# Fitting a minibinder to phosphoribosylglycinamide formyltransferase

The surface that this 66-residue minibinder covers on Bacillus subtilis phosphoribosylglycinamide formyltransferase is made mostly of loops. It offers hydrophobic side chains and exposed backbone, bordered by lysines, an arginine and several acidic residues.

Target sequence: MKKFAVFASGNGSNFEAIVTRLKEENWDASAALLVCDKPQAKVIERAEAFHIPSFAFEPKSYENKAAFEQAIIEQLRLHEVELIALAGYMRLIGDTLLQAYGGKIINIHPSLLPAFPGIDAVGQAFRAGVKVAGITVHYVDEGMDTGPIIAQKAIEIDEHDTLETIEQRIHKLEHKWYPSVIKQLLGLNNRGEKA

Starting binder: KLTLKEAFEQGIIFKDAKERYMDYYDDNEDAGPGDQELQDLWNLAYDFAQYIRAHPEAYREWARQQ

Predicted complex (target, then binder):
Amino acid sequence: MKKFAVFASGNGSNFEAIVTRLKEENWDASAALLVCDKPQAKVIERAEAFHIPSFAFEPKSYENKAAFEQAIIEQLRLHEVELIALAGYMRLIGDTLLQAYGGKIINIHPSLLPAFPGIDAVGQAFRAGVKVAGITVHYVDEGMDTGPIIAQKAIEIDEHDTLETIEQRIHKLEHKWYPSVIKQLLGLNNRGEKA
Amino acid sequence: KLTLKEAFEQGIIFKDAKERYMDYYDDNEDAGPGDQELQDLWNLAYDFAQYIRAHPEAYREWARQQ
């Protein structure tokens, strides 16, 4: 059975979508651990409701970034995690974690990278007046939103869209599609040559 | 907010820009995607990363002086 972790910092709507899909489709895989850098975040409550172990940590209670990343690695190894899916994780991944899990960390970003990297990507796209927006799933490297792209999904923006409607459409697309990409990466179905 | 040029003039480097983002994030319990200061700090770090990718010799020269 393949085991993966989800990292999140807040509400955990993508975490919920991933776990719901895993259970509905009876994946031969386990969401073995939630890692969260905000001990009071809603996502921790979601993990409890799904009976998924969580590691909630307070970064300031550790000596430095390497120290809390080493604690994360110990938890990941304890749970035999082989893939890390970032889903609203606001913290930058450091060298300690990258050295241990390089090539095994993925992120979902609400733009068609390399366009509109960073925070508030949907807002950036909207203010730029683009007619095509979307989402990107990519590997995480030492850069910022710069790792190899795994997959992208586009939506067309029309003249009646507002920032709010685009955000809602992007959110729904993430919830539908990110679980599919994770499933494919875990080898639970054959990847198409267009994956 | 600081531009990449202003940051260079103040001796700010990519590692420091990332640390500024993380410090703000850690020091402000309510900081999230809608926080403009958080966005600005992320963008500064990103601009440094892009500059280094385009000018690797400039980065190596700075790193040698650390």
């Amino acid at each position: 059975m393949k085991k993966f972790a989800v990292f999140a910092s807040g509400n955990g709507s993508n975490f919920e979508a991933i776990v719901t899909r895993l259970k509905e489709e009876n994946w031969d895989a386990s969401a073995a651990l939630l890692v969260c850098d905000k001990p009071q975040a809603k996502v921790i409550e979601r993990a409890e409701a799904f009976h998924i172990p969580s590691f909630a940590f307070e970064p300031k209670s550790y000596e430095n970034k390497a120290a809390f990343e080493q604690a994360i690695i110990e938890q990941l190894r304890l749970h035999e995690v082989e893939l890390i899916a970032l889903a609203g994780y606001m913290r930058l991944i450091g060298d300690t974690l990258l050295q241990a899990y390089g090539g095994k960390i993925i992120n979902i970003h609400p733009s068609l990278l390399p366009a509109f990297p960073g925070i508030d990507a949907v807002g950036q796209a909207f203010r730029a007046g683009v007619k095509v927006a979307g989402i990107t799933v990519h590997y995480v490297d030492e850069g910022m939103d710069t790792g190899p792209i795994i997959a992208q999904k586009a939506i067309e923006i029309d003249e009646h869209d507002t920032l709010e409607t685009i955000e809602q459409r992007i959110h729904k697309l993430e919830h539908k599609w990110y679980p599919s990409v994770i499933k494919q990466l875990l080898g639970l179905n054959n990847r198409g040559e267009k994956a | 907010k600081l531009t990449l040029k202003e940051a260079f003039e103040q001796g700010i480097i990519f590692k420091d820009a990332k640390e500024r983002y993380m410090d703000y994030y850690d020091d402000n319990e309510d900081a999230g995607p809608g926080d403009q200061e958080l966005q600005d700090l992320w963008n500064l770090a990103y601009d440094f990363a892009q500059y280094i990718r385009a000018h690797p010799e400039a980065y190596r020269e700075w790193a040698r002086q650390q």

All structures and binding changes described here are computed predictions, not laboratory observations.

At the start, binder helix 2 lies across target M90, R91 and L92 and reaches K60, while helix 3 covers the target loops around I119 and M144. Each mutant is made from, and compared with, the best design so far, called the template.

## The loops around target M90, I119 and M144

Problem: Binder Q39, in helix 3, rests against target I119 and D120. Does Q39F help or hurt?

Solution: It hurts predicted binding badly, and the binder can no longer be placed with confidence. A rigid, nonpolar ring may be a poor neighbour for the charged target D120, but there are no reliable contacts to confirm this.

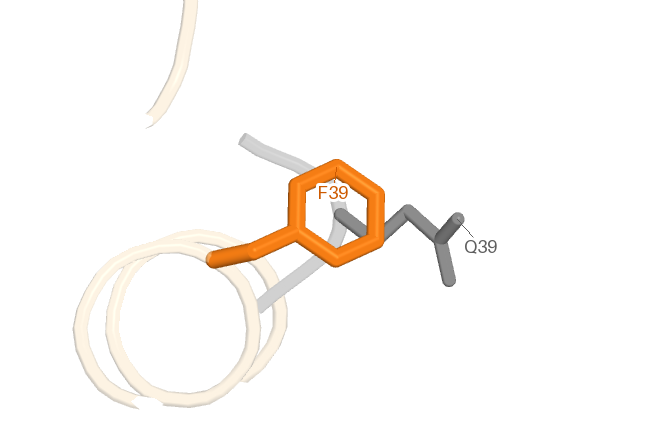
Q39F is shown with the old binder laid onto the new pose and no target residue near enough to draw; close-ups colour the old side chain gray, the new one orange and target residues blue. Each close-up shows one of several predicted models, with close polar atoms joined by dashes; the discussion ignores those that don't recur across predictions.

Problem: Binder Y21, in helix 2, hydrogen-bonds to the backbone of target M90 and touches L92 and I119. With Y21W, would the complex be more or less stable?

Solution: Far less stable, by prediction, with no dependable binding pose. Tryptophan lacks the tyrosine hydroxyl, and its wider ring system may not fit between these loops. The template keeps Y21.

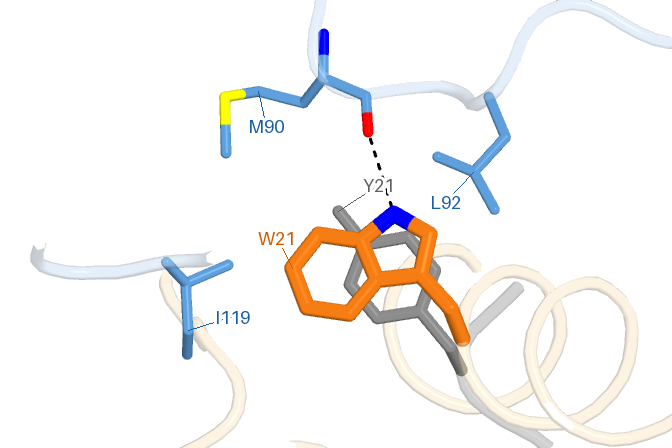
Y21W is shown with target M90, L92 and I119.

Problem: Binder A49, in helix 3, has no steady contact with the target. How does A49D alter recognition?

Solution: Predicted recognition improves slightly. The aspartate meets target G143 and M144 and hydrogen-bonds to the M144 backbone. The gain probably comes from a carboxylate reaching a backbone amide, a partner that alanine's methyl group cannot use. A49D enters the template.

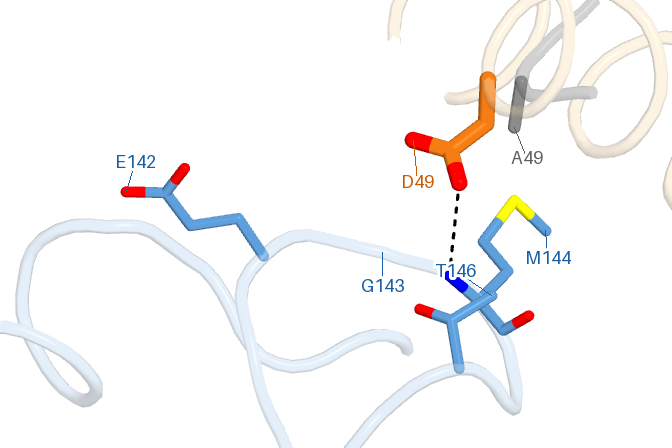
A49D is shown with target E142, G143, M144 and T146.

## The basic edge and its hydrophobic neighbours

Problem: Binder D27, in helix 2, forms a salt bridge with target K60. Does D27E help or hurt?

Solution: It probably hurts predicted binding. Glutamate keeps the charge but only grazes target K60, suggesting that its extra length misplaces the carboxylate. Some contacts form elsewhere, while binder W42 loses target P117. The mutation is not adopted.

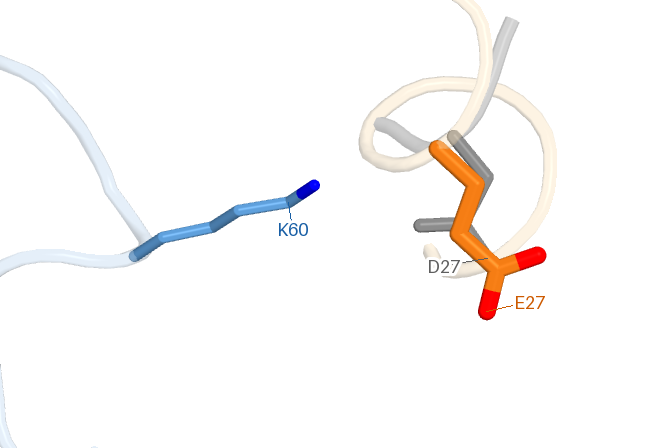
D27E is shown with target K60.

Problem: In binder helix 2, K18 touches target L92 and M144, and M22 touches target R91 and L92. In helix 3, Y46 lies against target P117 and M144. Would K18M/M22S/Y46V make the complex more or less stable?

Solution: Less stable, as modelled. Binder M18 retains only target L92, S22 just brushes target K65 and L92, and V46 keeps both partners. Binder Y21 and L38 also lose target I119. Thinner hydrophobic packing is a plausible cause, though no single mutation can be blamed. The template stands.

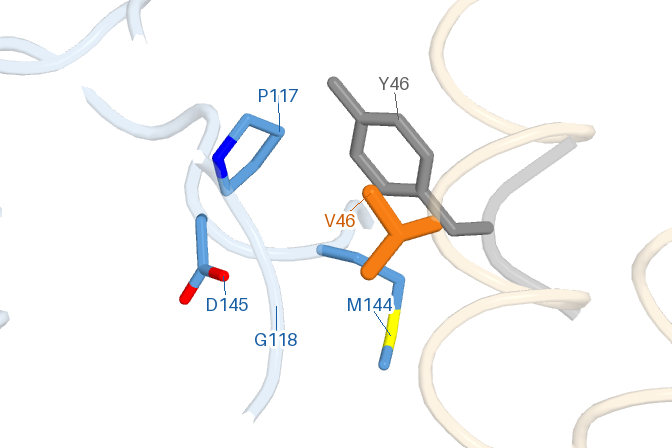
Y46V is shown with target P117, G118, M144 and D145.

Problem: Binder M22 sits against target R91 and L92, its helix 2 neighbour D26 pairs with the charge of target R91, and binder Y46 covers target P117 and M144. How does M22Y/D26Q/Y46M alter recognition?

Solution: Predicted recognition worsens sharply, leaving no trustworthy pose. Removing a negative charge and adding a bulky ring near target R91 could both contribute, but the mutations cannot be judged separately. None is kept.

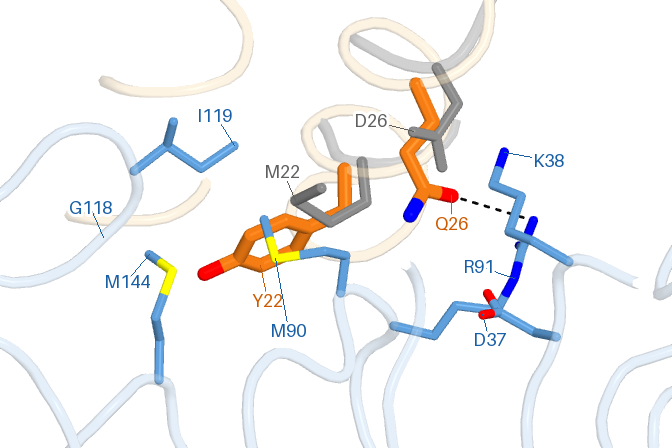
D26Q and M22Y are shown with the old binder laid onto the new pose, among target residues including K38, M90, R91 and I119.

Problem: Binder M22 lays a flexible, nonpolar chain against target R91 and L92. Does M22D alone help or hurt?

Solution: Neither: predicted binding is about the same. Aspartate forms a salt bridge with target K65 and a hydrogen bond to the L92 backbone. These polar contacts may offset the packing lost here and at binder K18 and Y21. The template retains methionine.

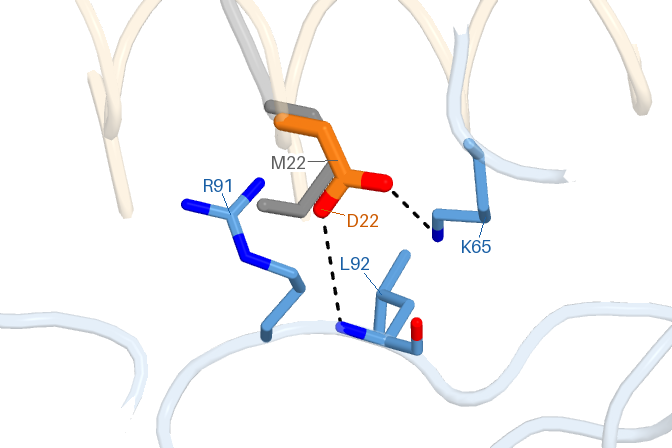
M22D is shown with target K65, R91 and L92.

## The binder's connecting loop and flanking helices

Problem: Binder P33, in the loop between helices 2 and 3, touches target D120 in the template. With P33A, would the complex be more or less stable?

Solution: About equally stable, by prediction. Alanine only skims target I119 and D120, which suggests that neither proline's packing nor its rigidity is crucial here. The template is unchanged.

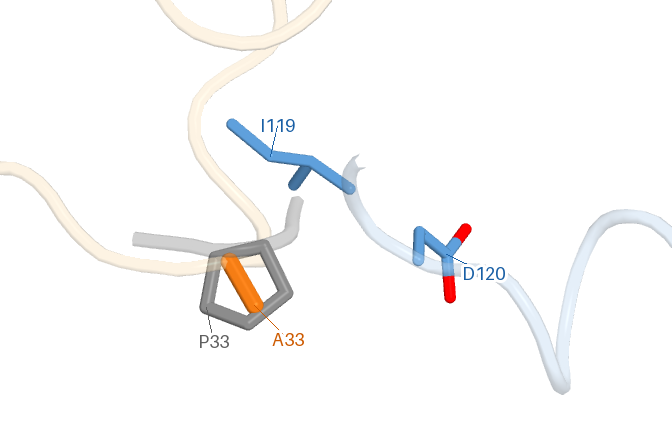
P33A is shown with target I119 and D120.

Problem: Binder M22 contacts target R91 and L92, and binder D27 pairs with target K60. W42, in binder helix 3, spans target P117, G118, I119, M144 and D145. How does M22Q/D27Q/W42Q alter recognition?

Solution: Computed recognition worsens greatly, and no reliable pose emerges. Glutamine offers neither aspartate's charge nor the broad face with which tryptophan bridges two target loops. Losing that bridge is a plausible cause, but this mutant does not isolate it. All three mutations are dropped.

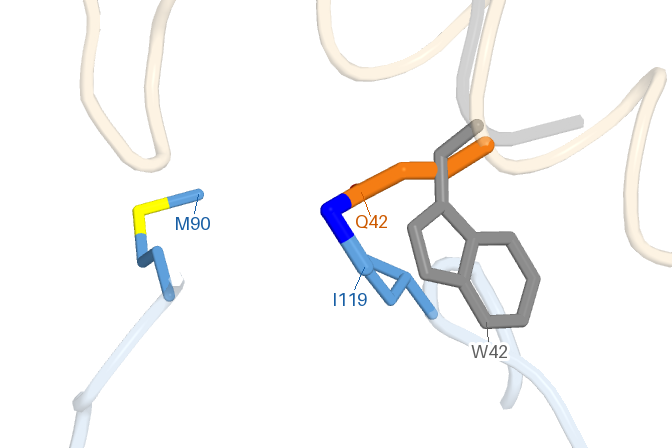
W42Q is shown with target M90 and I119, the old binder laid onto the new pose.

Problem: Binder loop residues I13 and E29 have no steady target contact, while P33 touches target D120. Does I13T/E29D/P33V help or hurt?

Solution: It helps predicted binding. Binder T13 still has no steady partner, D29 lightly touches target K38, and V33 keeps target D120. Elsewhere, binder F14 gains packing against target M144, D26 a backbone hydrogen bond with target K60, and D49 a hydrogen bond to target T146. The loop changes may help seat the helices, though their own contacts explain little and none can take individual credit. All three join the template.

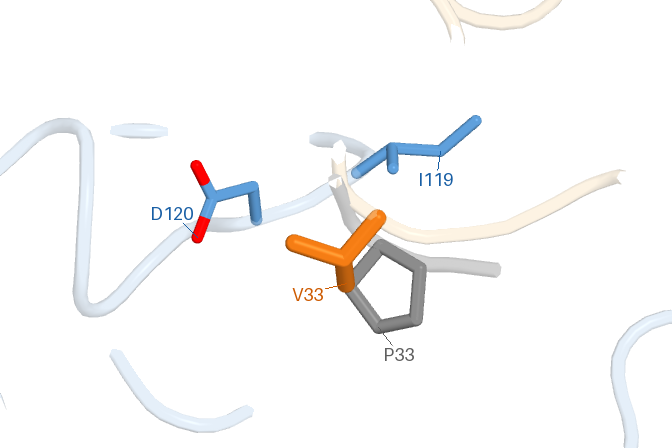
P33V is shown with target I119 and D120.

Problem: In this new template, binder D27 still forms its salt bridge with target K60. If D27E goes in now, is the complex more or less stable?

Solution: Slightly more stable, as modelled. The salt bridge gives way to a backbone hydrogen bond with target K60. Binder M22 and D26 engage target K65, the latter by a salt bridge, and binder D29 gains a backbone hydrogen bond with target K38. These gains apparently outweigh losses that include the bond from binder Y21 to target M90. Since D27E probably hurts in the earlier template, its effect seems to depend on the binder's loops. It is carried forward.

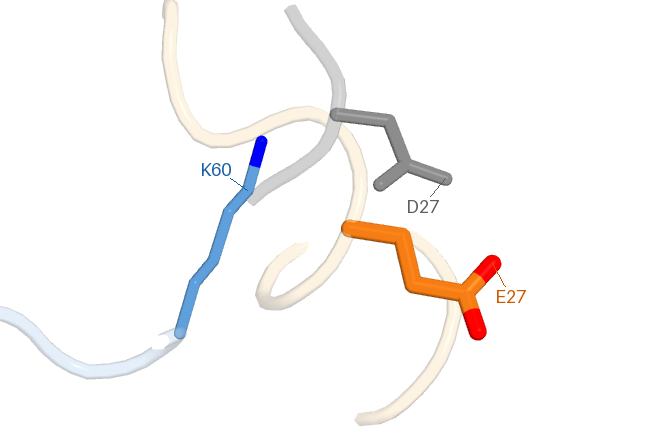
D27E is shown beside target K60.

## The patch around target M144

Problem: Binder F14, in helix 2, leans on target E142 and M144. How does F14V alter recognition?

Solution: Predicted recognition worsens. Valine makes no lasting target contact, and binder K18 loses its hydrogen bond to the target E142 backbone, although binder Y21 regains its bond to target M90. The small, branched side chain probably cannot reach as far as the ring. F14 stays.

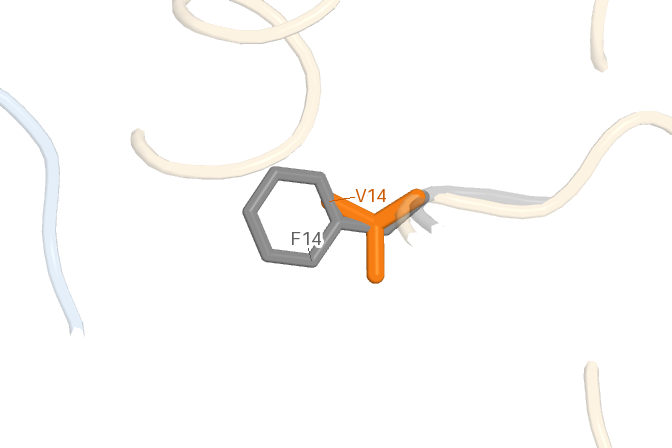
F14V is shown with the old binder laid onto the new pose and no target residue close enough to draw.

Problem: Binder F14 again starts against target E142 and M144. Does F14L help or hurt?

Solution: It hurts predicted binding slightly. Leucine also finds no steady contact, the pose shifts, and binder K18 lets go of target E142 and M144. Both replacements suggest that being hydrophobic is not enough without phenylalanine's reach or flat face. The template keeps F14.

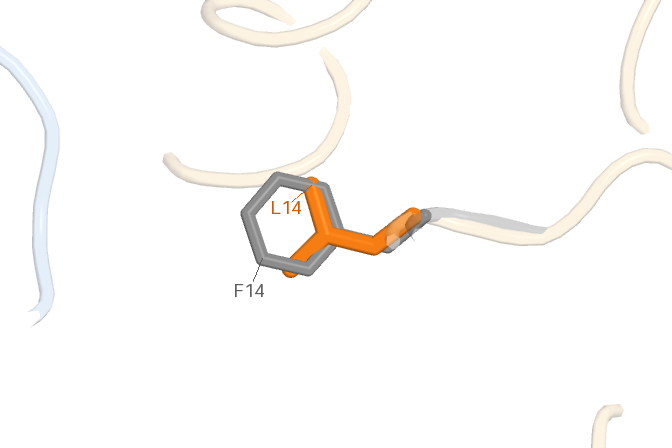
F14L is shown with the old binder laid onto the new pose and no target residue within drawing range.

Problem: Binder A45, in helix 3, sits against target M144. With A45F, would the complex be more or less stable?

Solution: Less stable, by prediction. The ring contacts target L92 and G143 instead. Binder K18 and Y46 lose target M144, while Y21 picks it up and K18 turns to target L92 and D95. The added bulk probably disrupts a snug arrangement around that methionine, so alanine stays.

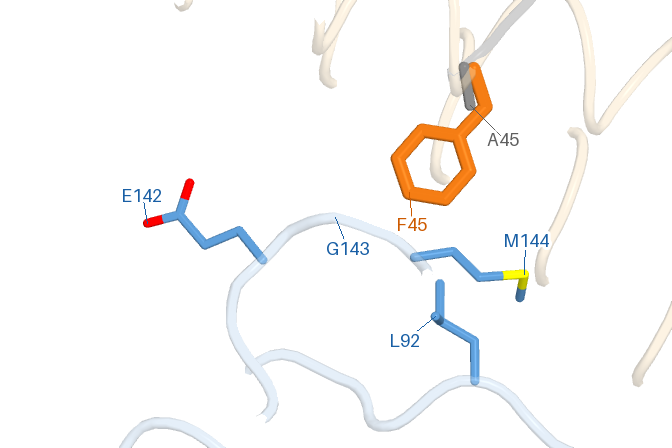
A45F is shown with target L92, E142, G143 and M144.

## The whole interface

The best design carries I13T/D27E/E29D/P33V/A49D. It is predicted to bind far better than the starting binder, with a confidently modelled interface.

Final binder: KLTLKEAFEQGITFKDAKERYMDYYDENDDAGVGDQELQDLWNLAYDFDQYIRAHPEAYREWARQQ

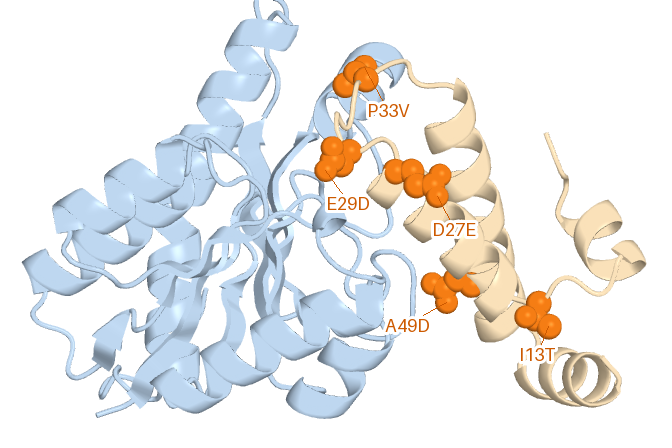
The final complex shows the target in pale blue and the binder in pale orange, with side chains that differ from the start as orange spheres.

The predictions favor a binder that surrounds target M144 with well-fitted side chains: an aromatic ring at position 14, a small residue at 45, and an aspartate at 49 to bond with the target backbone. Binder W42 and Y46 link this patch to target P117, though neither is tested alone, while Y21 and Y25 cover the target stretch from M90 to L92.

At the basic edge, they favor acidic binder residues, with D26 pairing with target K65 and R91, and D29 with target K38 and R91. Glutamate at binder position 27 is preferred only alongside the loop mutations. Positions 22 and 33 are more forgiving, tolerating aspartate and alanine respectively.

They disfavor tryptophan at binder position 21, phenylalanine at 39 or 45, and smaller aliphatic residues at 14. Combined mutations that neutralise binder D26 or D27 while also replacing hydrophobic contacts are predicted to be especially costly.